# Minibinder changes against a Zierdtviridae helix-turn-helix protein

The target is a helix-turn-helix DNA binding domain protein from unclassified Zierdtviridae.

Target sequence: MATTAALDARMADLTATADKYGWTVTRMGRMLLCERDGDHIGIDVSASTGTVTTATRERAGSGGYRTALTRCERDDVTGKPVPKLDTVRGWLAERR

Starting minibinder: QEFEEFLLRAEFERFYLILMMVYREARERGRKDLAEKVEALYKAIEKEGPGLSYEIFRKFFRKLEPLVEELNQ

Co-folded model of the target and the binder:
């Protein structure tokens, strides 16, 4: 399947970050699943721009609670767009 | 209305995470047949692109359910 250079670069960057912090990474097309100690992070990346478009986190022991970043999500307090890439990098870098 | 839209949005986000976990589990179990079905479902969704409606998305969600059931047996 043909992909863009921007997509491949983003996927490699996120995979490398996940590997660095001990996550097991599964890729299917433009989607990544990162798993660590029962924690799950799903990341969806734009095939055309390499932008993180959605991401979902579910923590072990949370009773199924999920934190999600959606395509058009704004921070309800600030009114500004949620910084999805930086947020996902923060999730990946949290201590074990 | 607004509550229903909230629930459908939450189902969309949950759907993608579940789809990826089913794919990962199928690969770990050596169930290449299931992994291929999950990937085909994903590609069908991706092909809808910006035209994806809640009605079409519900159809894909219902197609995922039997794959989850097969994996759990």
């Amino acid at each position: 399947m043909a992909t863009t250079a921007a997509l491949d670069a983003r996927m490699a960057d996120l995979t490398a970050t996940a590997d660095k912090y001990g996550w097991t990474v599964t890729r299917m097309g433009r989607m990544l699943l990162c798993e660590r100690d029962g924690d799950h992070i799903g990341i969806d990346v734009s095939a055309s721009t390499g932008t993180v478009t959605t991401a979902t986190r579910e923590r072990a022991g949370s009773g199924g609670y999920r934190t999600a970043l959606t395509r058009c999500e704004r921070d309800d307090v600030t009114g500004k767009p949620v910084p999805k890439l930086d947020t996902v990098r923060g999730w990946l870098a949290e201590r074990r | 209305q607004e509550f229903e839209e909230f629930l459908l949005r939450a189902e969309f986000e949950r759907f993608y995470l579940i789809l990826m976990m089913v794919y990962r589990e199928a690969r770990e179990r050596g169930r290449k047949d299931l992994a291929e079905k999950v990937e085909a479902l994903y590609k069908a969704i991706e092909k809808e692109g910006p035209g994806l409606s809640y009605e079409i998305f519900r159809k894909f969600f219902r197609k995922l359910e039997p794959l989850v059931e097969e994996l759990n047996q």

All structures and binding effects described here come from computational prediction, and none is measured.

## Candidate 1: M21I/R27I

M21I/R27I ranks higher than the starting design. Both positions lie in binder helix 1. I21 rests against target L33 and H40, as M21 does, while position 27 makes no consistent contact with the target as either arginine or isoleucine. Nearby, binder L17 picks up target H40, and binder R9 loses its packing with target T70. A rigid, branched side chain may suit the L33/H40 surface better than flexible methionine, but the two changes cannot be credited separately. This candidate becomes the current lead.

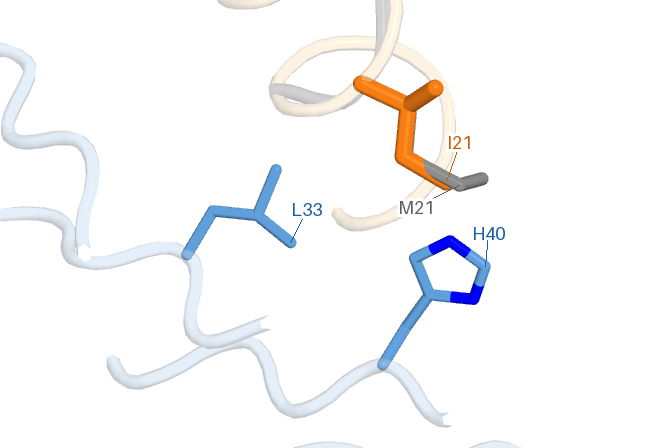
M21I beside target L33 and H40, with the old side chain in gray, the new one in orange and target residues in blue. Each close-up shows one of several predicted models, with close polar atoms joined by dashes; the description keeps to bonds found in a majority of the models.

## Candidate 2: I21L

With I21L, the modelled interaction gets weaker. Leucine meets the same target residues as isoleucine, L33 and H40, so the contacts do not explain the difference. Because the two side chains are isomers, their shape or conformational preference is a likelier cause than hydrophobicity. The current lead keeps I21.

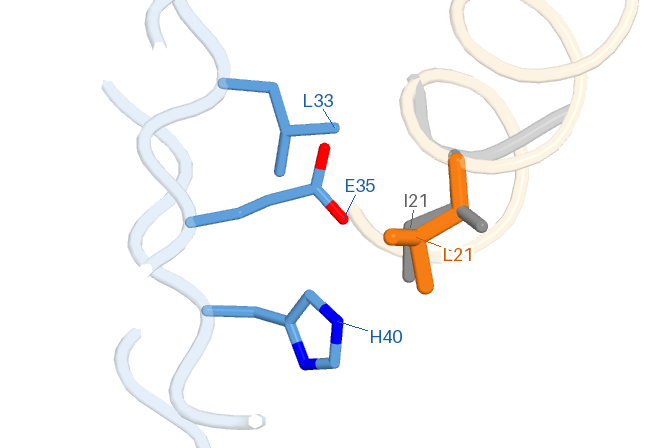
I21L with target L33, E35 and H40.

## Candidate 3: L17Q

L17Q is a much poorer predicted binder than the current lead. L17, in helix 1, lies against target H40, whereas the glutamine variant yields no reliable bound structure. Glutamine is close to leucine in size but ends in a polar amide, which is probably costly to bury against this strand surface. The change is dropped.

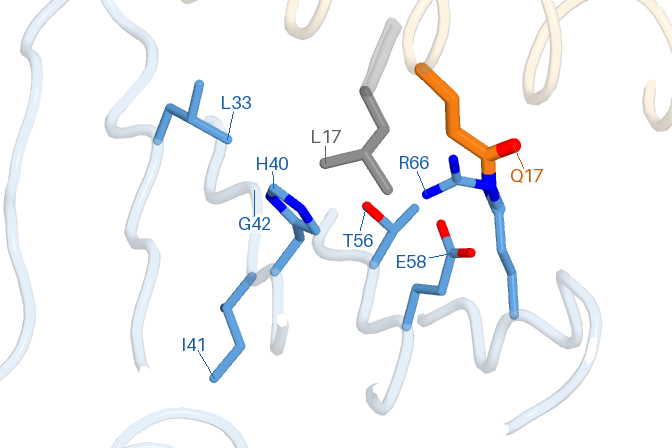
L17Q with target L33, H40, I41, G42, T56, E58 and R66.

## Candidate 4: L17F/R24Y

L17F/R24Y ranks far lower. In the current lead, L17 contacts target H40, and R24, further along helix 1, lies across target T26, L33 and E35 and forms a salt bridge with E35. The variant cannot be placed on the target with confidence. Phenylalanine may be too bulky for position 17, and tyrosine cannot supply the positive charge that pairs with E35. Either or both could account for the loss, and neither is kept.

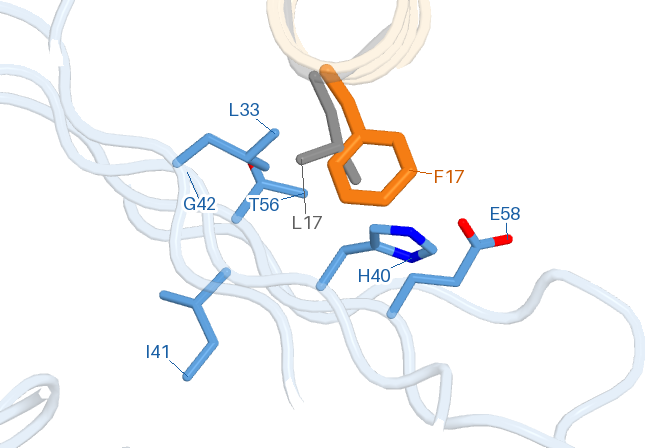
L17F, with the variant superposed on the earlier design's pose, among target L33, H40, I41, G42, T56 and E58.

## Candidate 5: A10Q/R14F

A10Q/R14F, a pair of changes in helix 1, is predicted to strengthen binding. The backbone hydrogen bond from A10 to target R66 is lost, and Q10 only grazes target A68 and T70. F14 lies against target R66, as R14 does before it. Binder E13 also gains packing and a hydrogen bond with target T54.

Replacing arginine with phenylalanine removes a positive charge from beside R66 and offers a flat ring for that long side chain to rest on. This is a plausible source of the gain, although a contribution from Q10 cannot be excluded. Both changes enter the current lead.

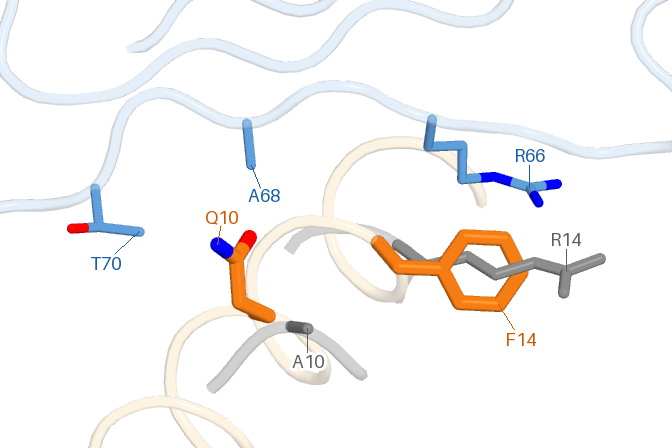
R14F and A10Q with target R66, A68 and T70.

## Candidate 6: G49R

G49R is predicted to be neutral. G49 sits in a binder loop and has no lasting contact with the target. Arginine there reaches target R71, adding packing but also bringing two positive charges together. Elsewhere, binder E46 gains a salt bridge with R71 and binder F14 contacts target T67. The new attractions and the repulsion may offset one another. The current lead retains glycine.

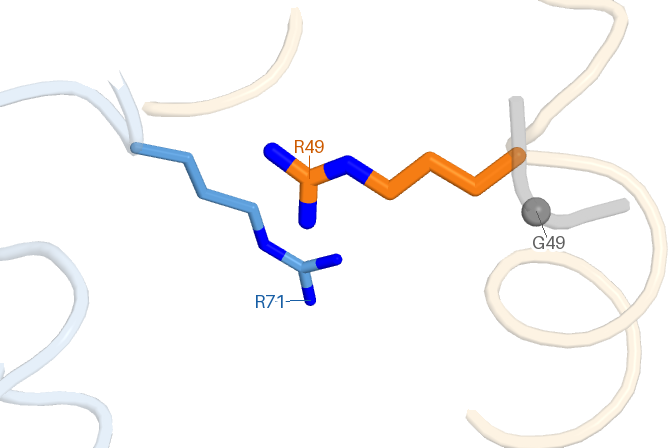
G49R beside target R71.

## Candidate 7: L17Q

Introduced into the current lead, which now carries Q10 and F14, L17Q is predicted to weaken binding sharply. Leucine here contacts target H40 and T56, and with glutamine no dependable binding arrangement emerges. The improvements one helical turn or two away evidently do not make up for losing this nonpolar side chain. L17 stays.

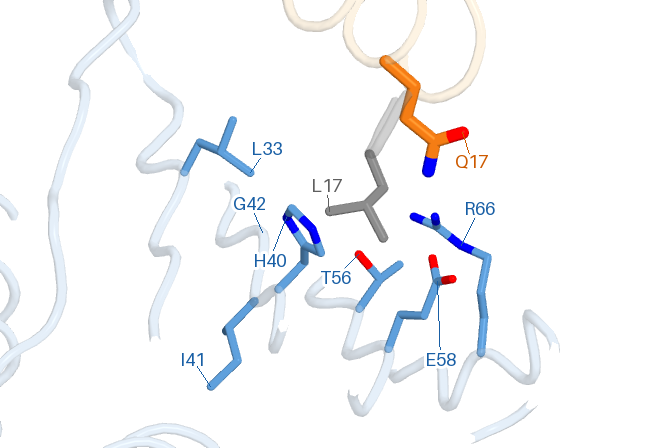
L17Q among target L33, H40, I41, G42, T56, E58 and R66.

## Candidate 8: F6E

F6E is a better predicted binder. F6, near the start of helix 1, has no persistent partner on the target. E6 hydrogen-bonds to target T70 and lies against target R71, while binder E13 loses its packing with target A68. The benefit probably comes from exchanging an unengaged hydrophobic ring for a polar group that can reach this target loop. The negative charge may also suit the nearby arginine, although no salt bridge is seen. E6 is carried forward.

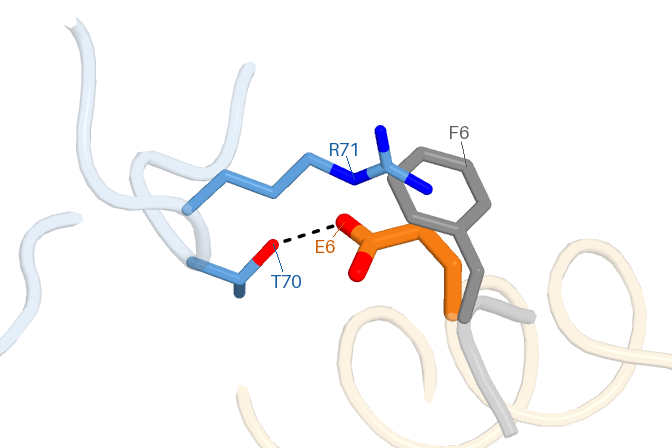
F6E with target T70 and R71.

## Candidate 9: E13A/L17M

E13A/L17M ranks about level with the current lead. In helix 1, E13 contacts target T54 and T70 and hydrogen-bonds to T54, but it also sits near the like charge of target D44. A13 gives up all of these and makes a backbone hydrogen bond to target T56. Where L17 contacts target H40, M17 extends over H40, I41, G42 and T56. Binder M20 also gains packing with target T26 and R27.

A flexible, nonpolar side chain thus appears acceptable at position 17, at least alongside A13. The two changes could each be neutral or could cancel, and the current lead is unchanged.

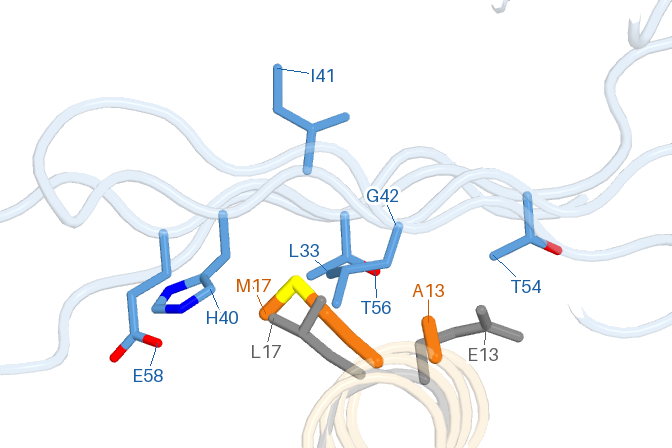
L17M and E13A with target L33, H40, I41, G42, T54, T56 and E58.

## Candidate 10: L17F/R24K

L17F/R24K is predicted to be strongly deleterious. F17 keeps leucine's contact with target H40 and also reaches G42, T56, E58 and R66. K24 reproduces the packing of R24 with target T26, L33 and E35, including the E35 salt bridge. Further along the helix, binder E6 loses its packing with target R71, and binder E13 loses target T70.

Since lysine preserves the interactions at position 24, suspicion falls on phenylalanine, whose rigid ring may crowd the site and displace the helix. This would also fit L17F/R24Y, although neither candidate isolates L17F. Touching more of the target does not ensure a better fit, and both changes are discarded.

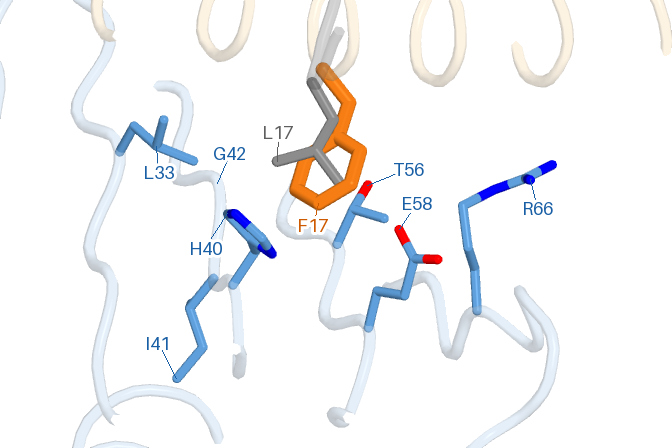
L17F with target L33, H40, I41, G42, T56, E58 and R66.

## Candidate 11: G49R

With E6 now in the current lead, G49R leaves predicted binding essentially unchanged. Unlike glycine, the loop arginine engages the target, forming a salt bridge with D44 while lying near the positive charges of R30 and R71. Binder M20 gains packing with target T26, but the E6 contact with target R71 and the E13 contact with target T70 are lost. A salt bridge flanked by like charges seems to bring little net benefit, and the change is not adopted.

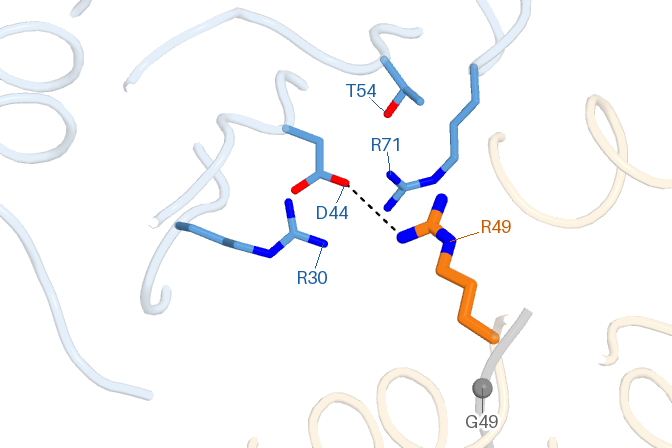
G49R with target R30, D44, T54 and R71.

## Candidate 12: L17Q

In the same E6-containing background, L17Q ranks far below the current lead. The packing of leucine against target H40 gives way to a complex too uncertain to interpret. The added hydrogen bond at position 6 apparently cannot offset a polar group in the middle of the interface. Leucine is retained.

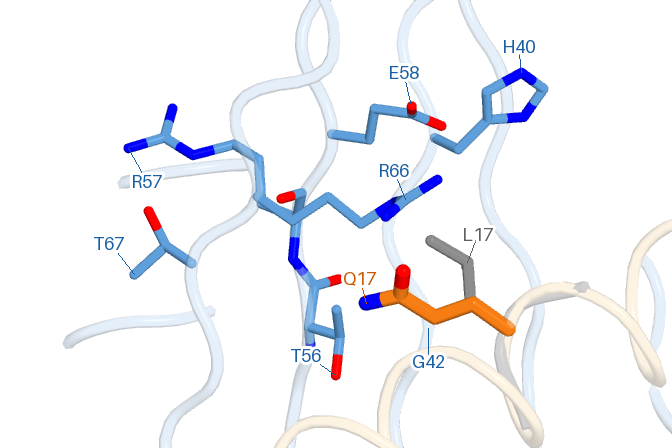
L17Q, with the variant overlaid on the earlier design's pose, among target H40, G42, T56, R57, E58, R66 and T67.

## Candidate 13: I18D

I18D is predicted to be beneficial. I18, in helix 1, makes no sustained contact with the target, whereas D18 forms a salt bridge with target R66, the arginine that binder F14 rests against. Contacts also shift near the start of the helix. Binder E6 trades its packing with target R71 for T70 and approaches the like charge of target E73, binder R9 gains target C72, and binder E13 loses T70. The new charge pair is the most likely reason for the improvement, and D18 joins the current lead.

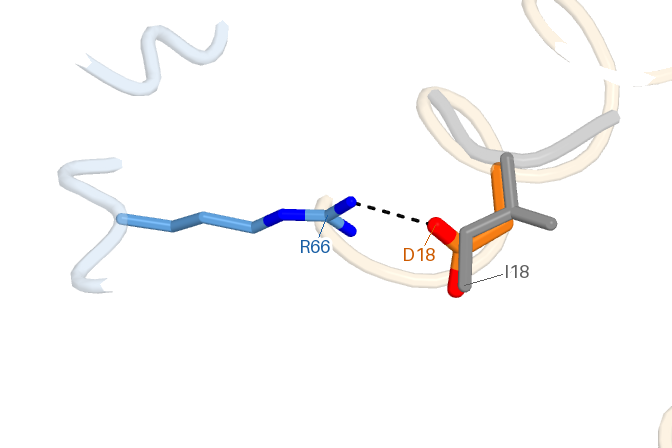
I18D beside target R66.

## Candidate 14: G49R/P66E

G49R/P66E ranks about the same as the current lead. R49 extends from the binder loop to lie against target R71, a contact that glycine lacks but that again pairs like charges. Binder position 66, in helix 3, has no regular contact with the target as proline or as glutamate. Binder L19 gains packing with target M28. These differences appear to matter little overall, and neither change is kept.

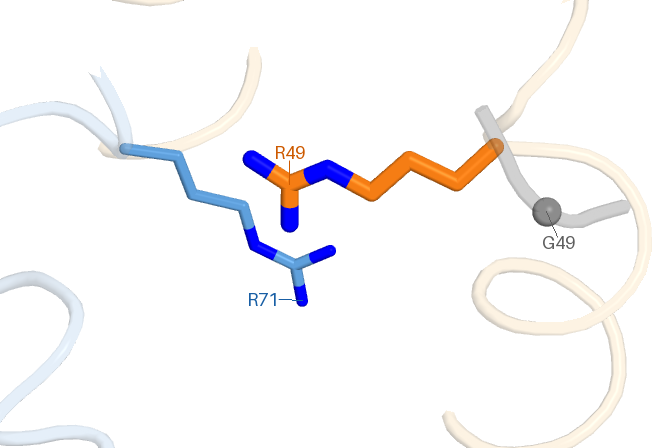
G49R next to target R71.

## Candidate 15: L17Q/G49R

For L17Q/G49R, the modelled interaction gets much weaker. L17 in the current lead is seated against target H40, T56 and R66, but Q17 only brushes these residues and I41, G42 and E58. R49 lies near the like charge of target R30. Binder E6 moves from packing with target T70 to R71 and away from E73, and binder R9 loses target C72. Binder E13 approaches target D44, and binder M20 gains target R27.

G49R alone is neutral in earlier backgrounds, so the loss of close nonpolar packing at position 17 is the probable cause. The current lead stands.

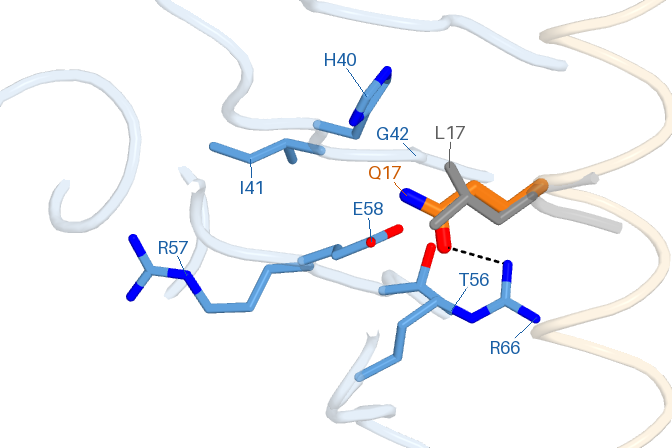
L17Q with target H40, I41, G42, T56, R57, E58 and R66.

## Candidate 16: L17Q/V68I

L17Q/V68I is a poorer predicted binder. Q17 replaces leucine's packing against target H40, T56 and R66 with hydrogen bonds to T56 and R66. Binder position 68, in helix 3, does not engage the target as valine or isoleucine. Binder E13 loses target A68 and approaches the like charge of D44, binder R24 loses target L33, and binder M20 gains target R27.

The hydrogen bonds may explain why this loss is milder than in the other L17Q candidates, but they do not seem to compensate for the nonpolar packing. Neither change is carried forward.

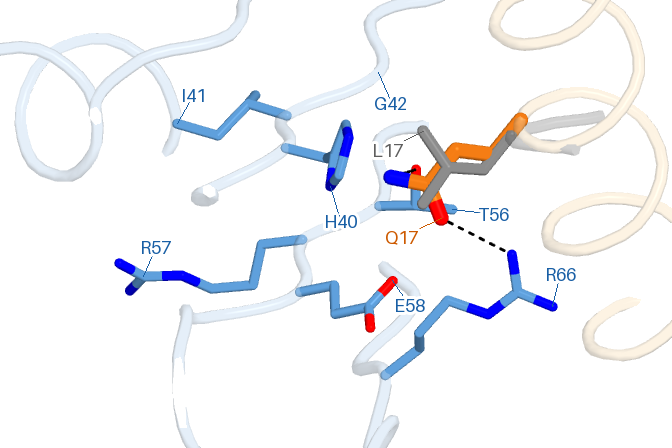
L17Q amid target H40, I41, G42, T56, R57, E58 and R66.

## Candidate 17: L17Q/E46M

L17Q/E46M is predicted to weaken binding greatly. It removes both the leucine that contacts target H40, T56 and R66 and the helix 2 glutamate that forms a salt bridge with target R30. No trustworthy bound structure results. L17Q alone causes losses of this size in earlier backgrounds, so any separate cost of E46M is unknown. Both changes are rejected.

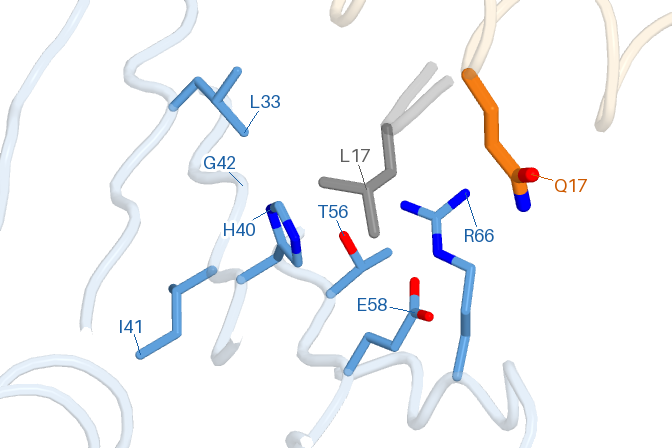
L17Q surrounded by target L33, H40, I41, G42, T56, E58 and R66.

## Final design

The best design overall is candidate 13, which carries F6E/A10Q/R14F/I18D/M21I/R27I. It ranks far higher than the starting design, and its interface is predicted with confidence.

Final sequence: QEFEEELLRQEFEFFYLDLMIVYREAIERGRKDLAEKVEALYKAIEKEGPGLSYEIFRKFFRKLEPLVEELNQ

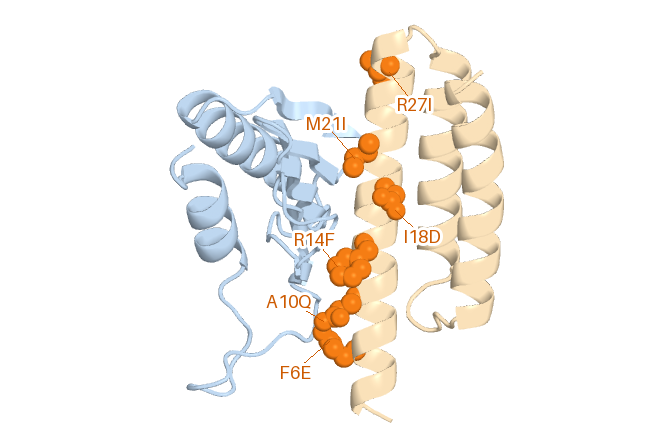
The whole final complex, with the target in pale blue, the binder in pale orange and the side chains that differ from the start as orange spheres.

## What the predictions favor for this target

The predictions favor a helix that lays nonpolar side chains across the target's strands. Binder position 17, against target H40, T56 and R66, is the most sensitive of those tested and suits leucine, with methionine tolerated alongside E13A. At position 21, isoleucine is preferred to leucine against target L33 and H40. Binder M20 covers target T26, M28, M31, L32 and L33, and binder Y16, Y23, E39 and Y42 surround the target methionines M28 and M31. These latter positions are never varied, so their importance is inferred from the structure alone.

Around this core, the predictions favor complementary charges and hydrogen bonds. Target R66 is well served by an aromatic ring at binder position 14, introduced together with Q10, and by aspartate at position 18. Glutamate at position 6 hydrogen-bonds to target T70. The final design also retains the hydrogen bond from binder E13 to target T54 and the salt bridges from binder R24 to target E35 and from binder E46 to target R30, although none of these is tested in isolation.

The clearest thing to avoid is glutamine at position 17, which ranks lower even when it finds hydrogen-bond partners. Phenylalanine there is probably unsuitable too. Arginine at loop position 49, close to the target's own arginines, adds contacts but no predicted affinity.